User: A methionine sits among the helical residues of a site on my target, a bacterial MIP18 family-like domain-containing protein. How do edits to a nanobody affect its fit there?

The target: MNEKLIGAVLEKLREVMDPETGVDVVRMRLIENLVCDEDGDISYTFRPSSPLCPIAVPLAMEIIQAVSDVPGVNRQHMQVVDYVQADQLNALLKTILQS

The starting nanobody: QVQLQESGGGLVQAGGSLRLSCTTSGRGVTLEAASWFRQAPGEEREFVGAINVRRGSEDYADSVKGRFTISRDNAKNTFYLQMNSLKTEDTAVYYCAALISSPLGGKAYGLYWGQGTQVTVSS

Computed backbone of the complex, before any changes:
Amino acid sequence: MNEKLIGAVLEKLREVMDPETGVDVVRMRLIENLVCDEDGDISYTFRPSSPLCPIAVPLAMEIIQAVSDVPGVNRQHMQVVDYVQADQLNALLKTILQS
Amino acid sequence: QVQLQESGGGLVQAGGSLRLSCTTSGRGVTLEAASWFRQAPGEEREFVGAINVRRGSEDYADSVKGRFTISRDNAKNTFYLQMNSLKTEDTAVYYCAALISSPLGGKAYGLYWGQGTQVTVSS
């Protein structure tokens, strides 16, 4: 487990605000199960604040960009849960996040 | 307002080919990723394939790999599903879906579905 990289990712994610609340996604607990291997491959769960969150897709893309900007992150995988279009979004994100 | 419209469905004999189209409406939008799903009667909706428009990477369900190809025409905001060597088990309603960005209000992203087009493969 690369704890230093995980810490850097969490710090970067504190810059990502939910525009409806004005609170960062880390404090809102929208990011769960964050893990990183020795190669800098990172995985995490994104849980929108509600199943019908109208900003879930733009917020997910902002989270992805923030994670990709952290030095040392190689690949990332986001699993979206508790969202009405989770299956569709996860399929498209898998394609977007493949290099 | 962005809308997706499928076309090209129909009746085809096993072993045949069919090309589905999905056209996006809306001005100033960018297609980020494109995908196809299908649903046979009494079954859950199944992933068929997807492409990352910017990077060109592709992913397909094992059941269609080598037979189906997704392509795009950026000039028309249209993407396609080329279906070859069709089997009766490919019979389903096919749905296109897309991740689309717009410059309105910054980088706004949306997920959009089409209404579906019927593909029937007869033996």
């Amino acid at each position: 487990m690369n704890e230093k990289l995980i810490g850097a990712v969490l710090e970067k994610l504190r810059e990502v605000m939910d525009p409806e609340t004005g609170v960062d996604v880390v404090r809102m607990r929208l990011i769960e199960n964050l893990v990183c291997d020795e190669d800098g491959d990172i995985s995490y769960t994104f849980r929108p604040s509600s199943p019908l969150c109208p900003i879930a897709v733009p917020l997910a893309m902002e989270i992805i960009q923030a994670v990709s900007d952290v030095p040392g992150v190689n690949r990332q995988h986001m699993q979206v849960v508790d969202y009405v279009q989770a299956d569709q979004l996860n399929a498209l994100l898998k394609t977007i996040l493949q290099s | 307002q962005v809308q997706l419209q499928e076309s090209g469905g129909g009746l085809v004999q096993a072993g045949g080919s069919l090309r589905l189209s999905c056209t996006t409406s809306g001005r100033g939008v960018t297609l980020e990723a494109a995908s196809w799903f299908r649903q046979a009667p009494g079954e859950e909706r199944e992933f068929v394939g997807a492409i990352n428009v910017r990077r060109g990477s592709e992913d397909y369900a094992d059941s269609v790999k080598g037979r189906f190809t997704i392509s795009r025409d950026n000039a028309k905001n249209t993407f396609y599903l080329q279906m070859n060597s069709l089997k009766t088990e490919d019979t389903a309603v096919y749905y296109c879906a897309a991740l689309i960005s717009s410059p309105l209000g910054g980088k706004a992203y949306g997920l959009y579905w089409g209404q579906g087009t019927q593909v029937t493969v007869s033996s």

Model: The structures, and every verdict on whether an edit helps, hurts or leaves binding alone, are computed rather than measured. Each candidate is built on the best design so far, the incumbent, and compared with it. Edits are always to the binder, and numbering is sequential along each chain, with no antibody scheme.

User: Does Y109->M in CDR3 favour or disfavour binding?

Model: It is predicted to do neither, so the incumbent stays. Tyrosine lies against target V57, P58 and M61, while methionine keeps only M61. A flexible hydrophobic chain apparently substitutes adequately for the ring.

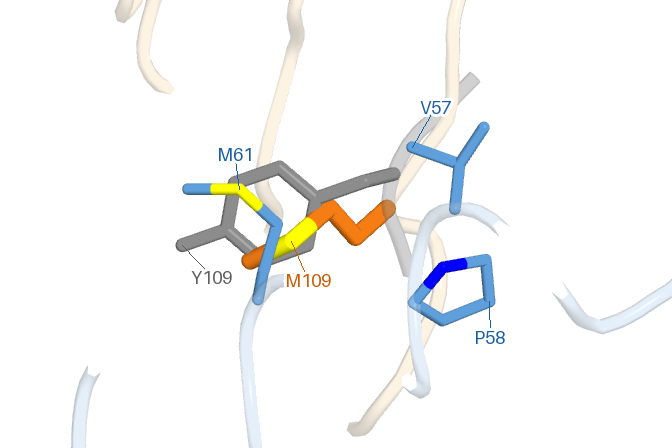
Y109->M beside target V57, P58 and M61, with the old side chain gray, the new one orange and target residues blue. The close-ups each come from a single predicted structure, whose polar contacts are dashed; the text counts only contacts that most of the models share.

User: What consequence does A33->F with L111->S have?

Model: Predicted binding becomes far weaker. Binder A33 in CDR1 meets target I96, and binder L111 in CDR3 covers target V57, Q88 and L92, but the candidate cannot be placed reliably. Crowding by phenylalanine, lost hydrophobic cover or both could be responsible.

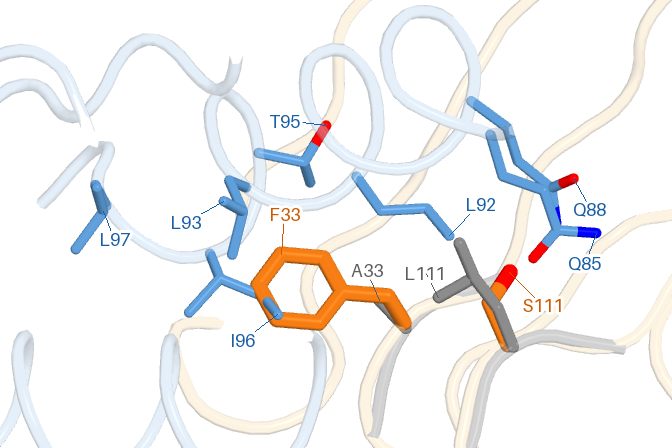
A33->F and L111->S laid onto the incumbent's pose, near target Q88, L92 and I96.

User: Is N52->D in CDR2 an upgrade or a downgrade?

Model: A predicted upgrade, and the new incumbent. Both side chains rest against target T95 and I96, although aspartate loses the hydrogen bond to the I96 backbone. The contacts don't explain the gain; negative charge may suit the neighbourhood of target K94.

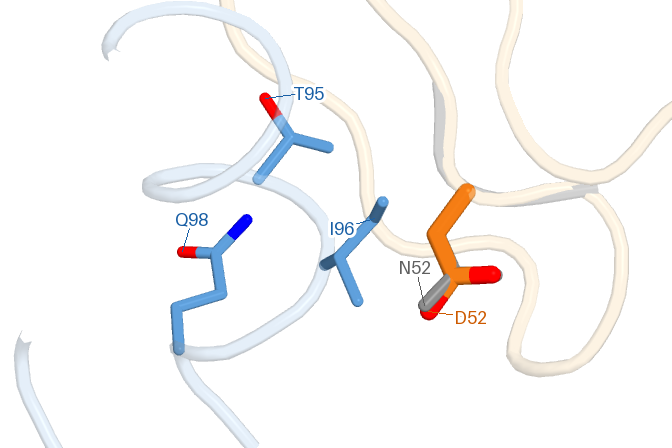
N52->D beside target T95, I96 and Q98.

User: Does A98->V in CDR3 favour binding?

Model: It disfavours binding in the model. Alanine has no lasting target contact, whereas valine grazes target L92 and binder A97 now meets target Q88. The branched side chain may disturb the loop's base, outweighing those additions.

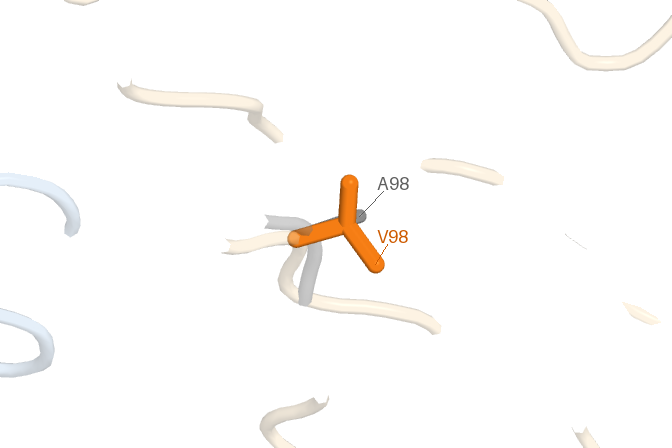
A98->V, with no target residue close enough to draw.

User: What follows from S35->W in CDR1 with D52->V?

Model: Binding is expected to weaken greatly. In the incumbent, serine sits against target L92 and aspartate against target T95 and I96; the candidate has no dependable pose. Tryptophan may not fit, and valine removes a charge, but their effects cannot be separated.

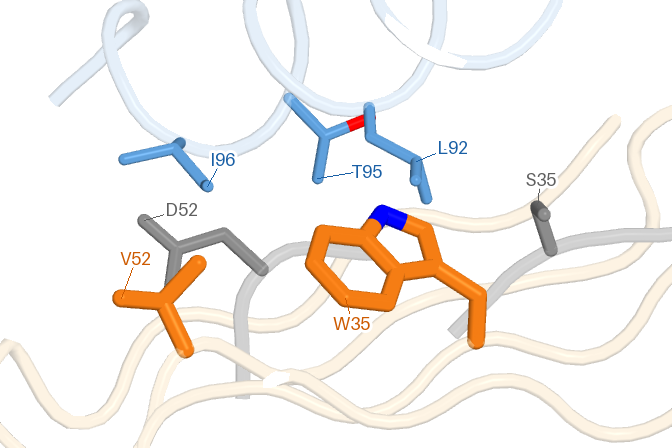
S35->W and D52->V with target L92, T95 and I96.

User: Is L31->I in CDR1 with P103->L in CDR3 an upgrade?

Model: A predicted downgrade. Neither position holds a target contact before or after, so the contacts offer no explanation. Altered loop shape is one possibility.

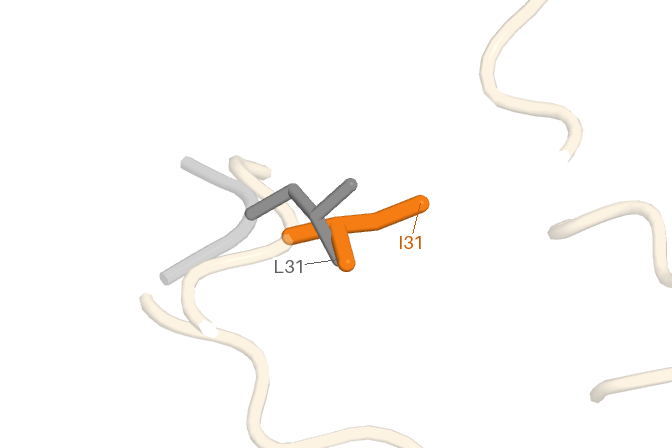
L31->I, with no target residue within drawing range.

User: Does D52->K favour or disfavour binding?

Model: It disfavours computed binding. Lysine keeps target I96 but loses T95, and the salt bridge from binder D59 to target K94 disappears. Reversing the charge plausibly unsettles that pairing.

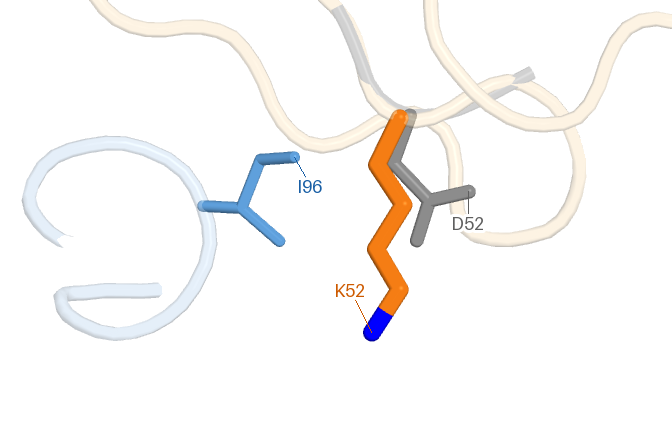
D52->K beside target I96, with the old binder laid onto the new pose.

User: What does I51->L in CDR2 do to binding?

Model: Predicted binding is essentially unchanged, and the incumbent stays. Either isomer only brushes target T95, so its shape probably matters little to the interface.

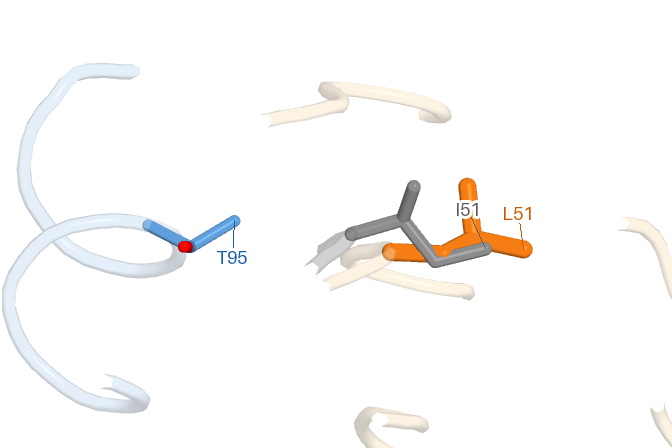
I51->L beside target T95.

User: Is V29->I with E32->A, both in CDR1, an upgrade or a downgrade?

Model: A computed upgrade, and both edits carry forward. Position 29 remains out of steady contact, while the new alanine just reaches target I96, which glutamate does not. Binder L99 shifts from target M61 to L92, and binder L111 gains target V57 while losing L89. This resettling may help, though neither edit can be credited alone.

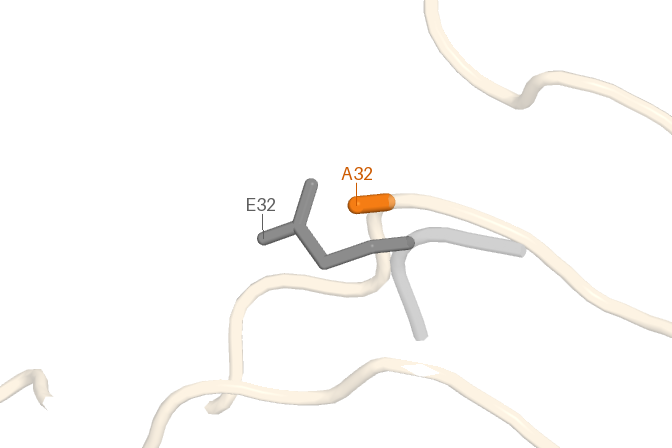
E32->A, with no target residue near enough to show.

User: Does Y109->I favour binding?

Model: It is predicted to disfavour it. Tyrosine leans on target M61, whereas isoleucine only skims target P58. Binder L99 and A108 take up target M61, and binder L111 replaces L99 on target L92. Given methionine's earlier showing, isoleucine may lack the necessary reach or flexibility.

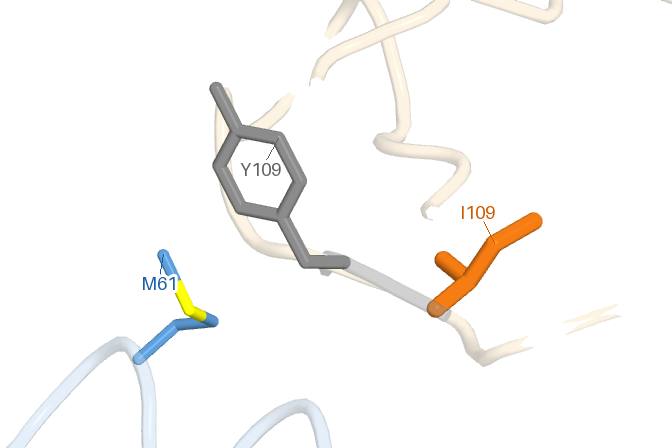
Y109->I beside target M61.

User: What consequence does S57->R in CDR2 with G110->K in CDR3 have?

Model: Modelled binding becomes far weaker. Serine lightly touches target T95, Q98 and S99, and glycine grazes target V57; with both replaced, no convincing arrangement emerges. Either long, positive side chain might be hard to accommodate.

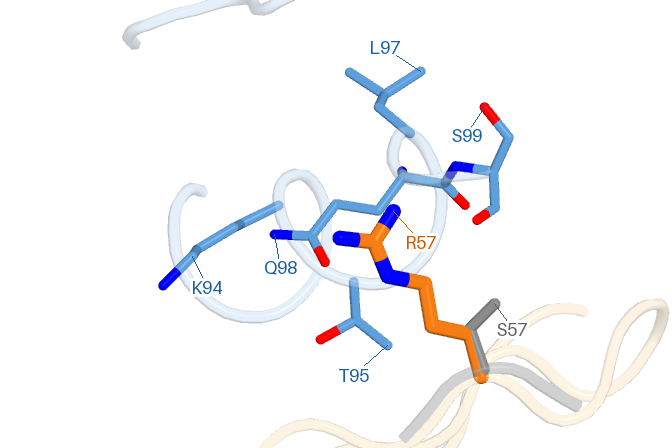
S57->R laid onto the incumbent's pose, near target K94, T95, Q98 and S99.

User: Is L111->H an upgrade or a downgrade?

Model: A large predicted downgrade. Leucine nestles against target V57 and Q85, and with histidine the binder finds no reliable placement. This lone edit suggests that a polar ring is a poor substitute for aliphatic packing here.

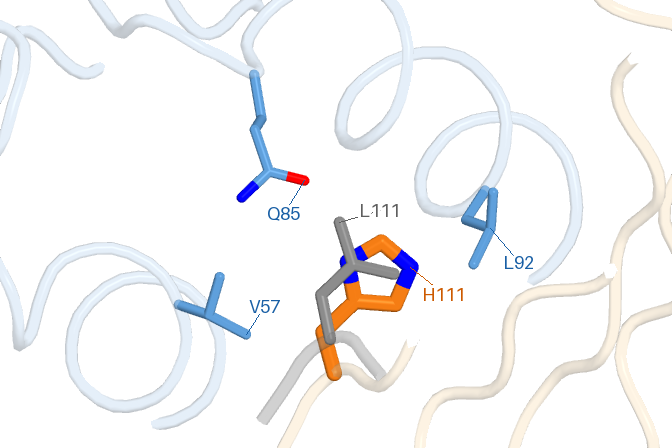
L111->H laid onto the incumbent's pose, near target V57, Q85 and L92.

User: Does S57->R with L111->P favour binding?

Model: It strongly disfavours predicted binding. The edits replace serine near the target's tail and leucine on target V57 and Q85, leaving the pose uncertain. Proline could remove packing and distort the backbone, but arginine may contribute too.

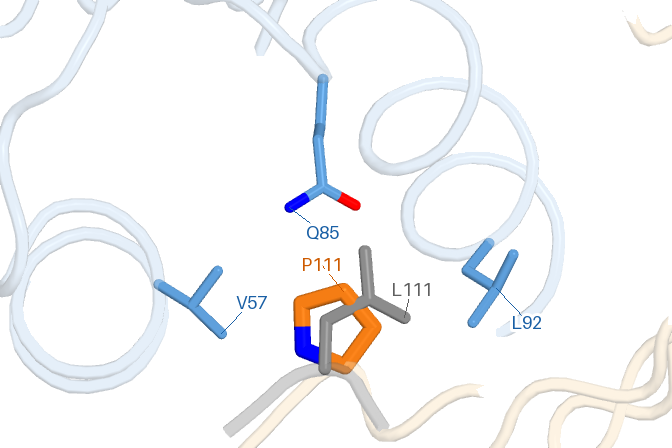
L111->P laid onto the incumbent's pose, near target V57, Q85 and L92.

User: What happens with Y109->L and G110->R together?

Model: Binding is expected to fall sharply. Tyrosine meets target M61 and glycine lies just against target V57, but the candidate has no trustworthy pose. Both candidates that replace this glycine fare badly, hinting that CDR3 needs its smallness or flexibility, though neither isolates it.

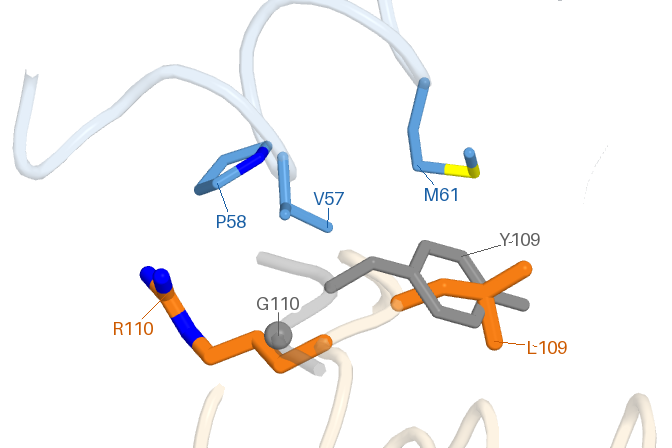
Y109->L and G110->R with target V57, P58 and M61.

User: Is A33->F alone an upgrade?

Model: A severe downgrade in the prediction. Alanine fits against target I96, and phenylalanine leaves no credible docking, probably because the ring has no room beside the helix. This edit is therefore damaging even without L111->S.

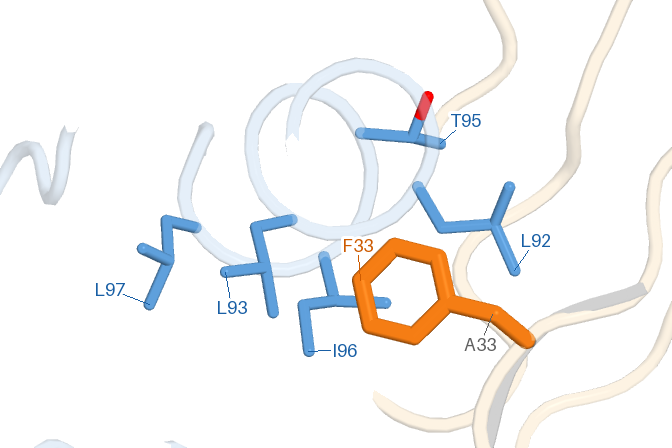
A33->F laid onto the incumbent's pose, near target L92, T95 and I96.

User: Does V53->M in CDR2 favour or disfavour binding?

Model: It favours predicted binding, and this candidate becomes the incumbent. Neither residue touches the target consistently, so contacts leave the gain unexplained. An indirect effect on the loop is possible.

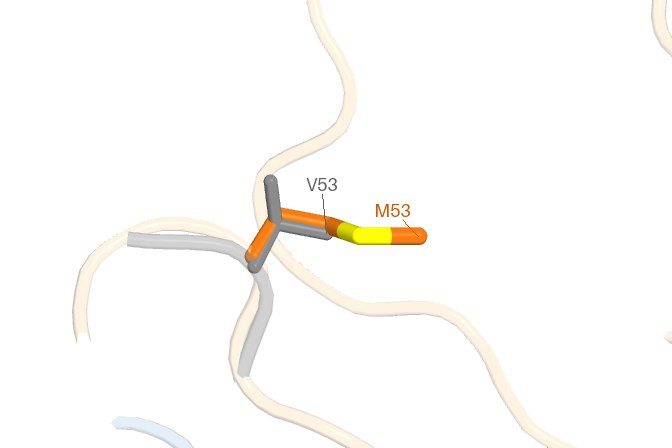
V53->M, with no target residue close enough to draw.

User: What consequence does S57->Y have?

Model: Computed binding becomes weaker. Serine only brushes target T95; tyrosine presses on target Q98 and S99, but binder A33 and F37 both lose target L92. Gaining the tail seems a poor trade for that hydrophobic packing.

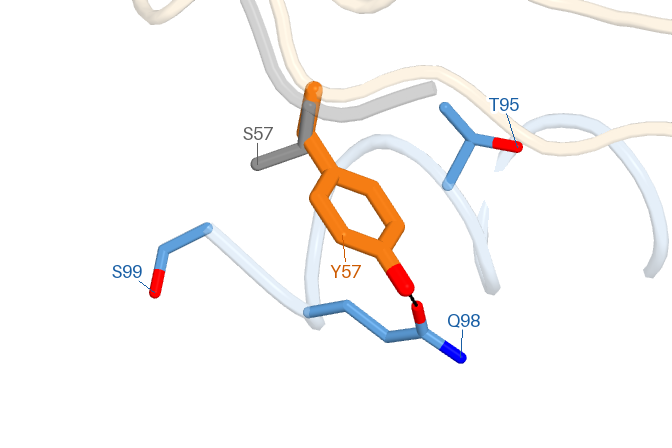
S57->Y beside target T95, Q98 and S99.

User: Is D52->N with Y109->W an upgrade or a downgrade?

Model: Neither; it is a predicted sideways move, and the incumbent stays. Asparagine trades aspartate's contact with target I96 for a hydrogen bond to the target T95 backbone. Tryptophan keeps target M61, and binder A32 settles against target I96. Since aspartate beat asparagine earlier, the edits may offset each other, but tryptophan is untested alone.

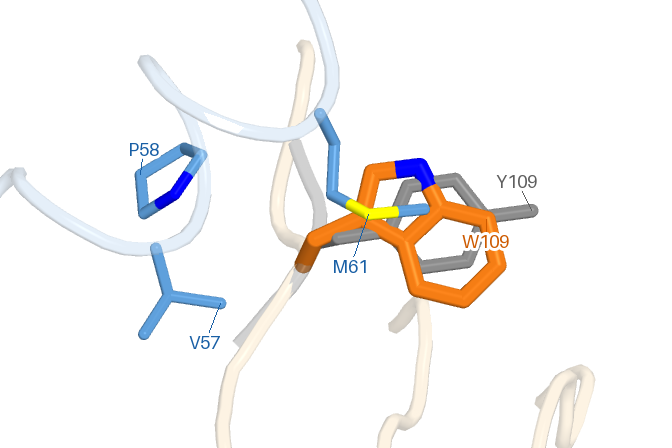
Y109->W beside target V57, P58 and M61.

User: Which design comes out best overall?

Model: The one carrying V29->I, E32->A, N52->D and V53->M. It is predicted to bind far better than the start, with moderate confidence in the modelled interface.

Its sequence: QVQLQESGGGLVQAGGSLRLSCTTSGRGITLAAASWFRQAPGEEREFVGAIDMRRGSEDYADSVKGRFTISRDNAKNTFYLQMNSLKTEDTAVYYCAALISSPLGGKAYGLYWGQGTQVTVSS

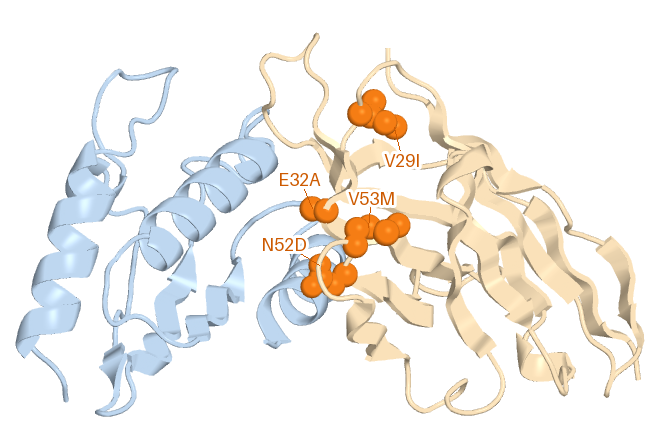
The whole final complex, with the target pale blue, the binder pale orange and side chains that differ from the start as orange spheres.

User: What does this target want from a binder?

Model: The predictions favour close, largely hydrophobic packing along the target's last helix. Binder A33, S35, F37 and L99 gather around target L92. Framework aromatics contribute, with binder F37 and W113 on target Q88 and binder F47 on target A91; W113 also hydrogen-bonds to target Q85. In CDR2, binder A50, D52 and R55 meet target T95, I96 and S99 respectively, and binder D59 pairs with target K94. Many of these contacts are untested by edits.

Among the edited binder positions, the predictions favour a small residue at 33, aspartate at 52, leucine at 111 against target V57, and an aromatic or long, flexible hydrophobe at 109 against target M61. They also favour M53 and the I29 and A32 pair, despite little direct contact.

They argue against bulk at binder 33, lysine at 52, tyrosine at 57, valine at 98, isoleucine at 109 and histidine at 111. On the weaker evidence of paired edits, they also favour leaving binder S35 and G110 small.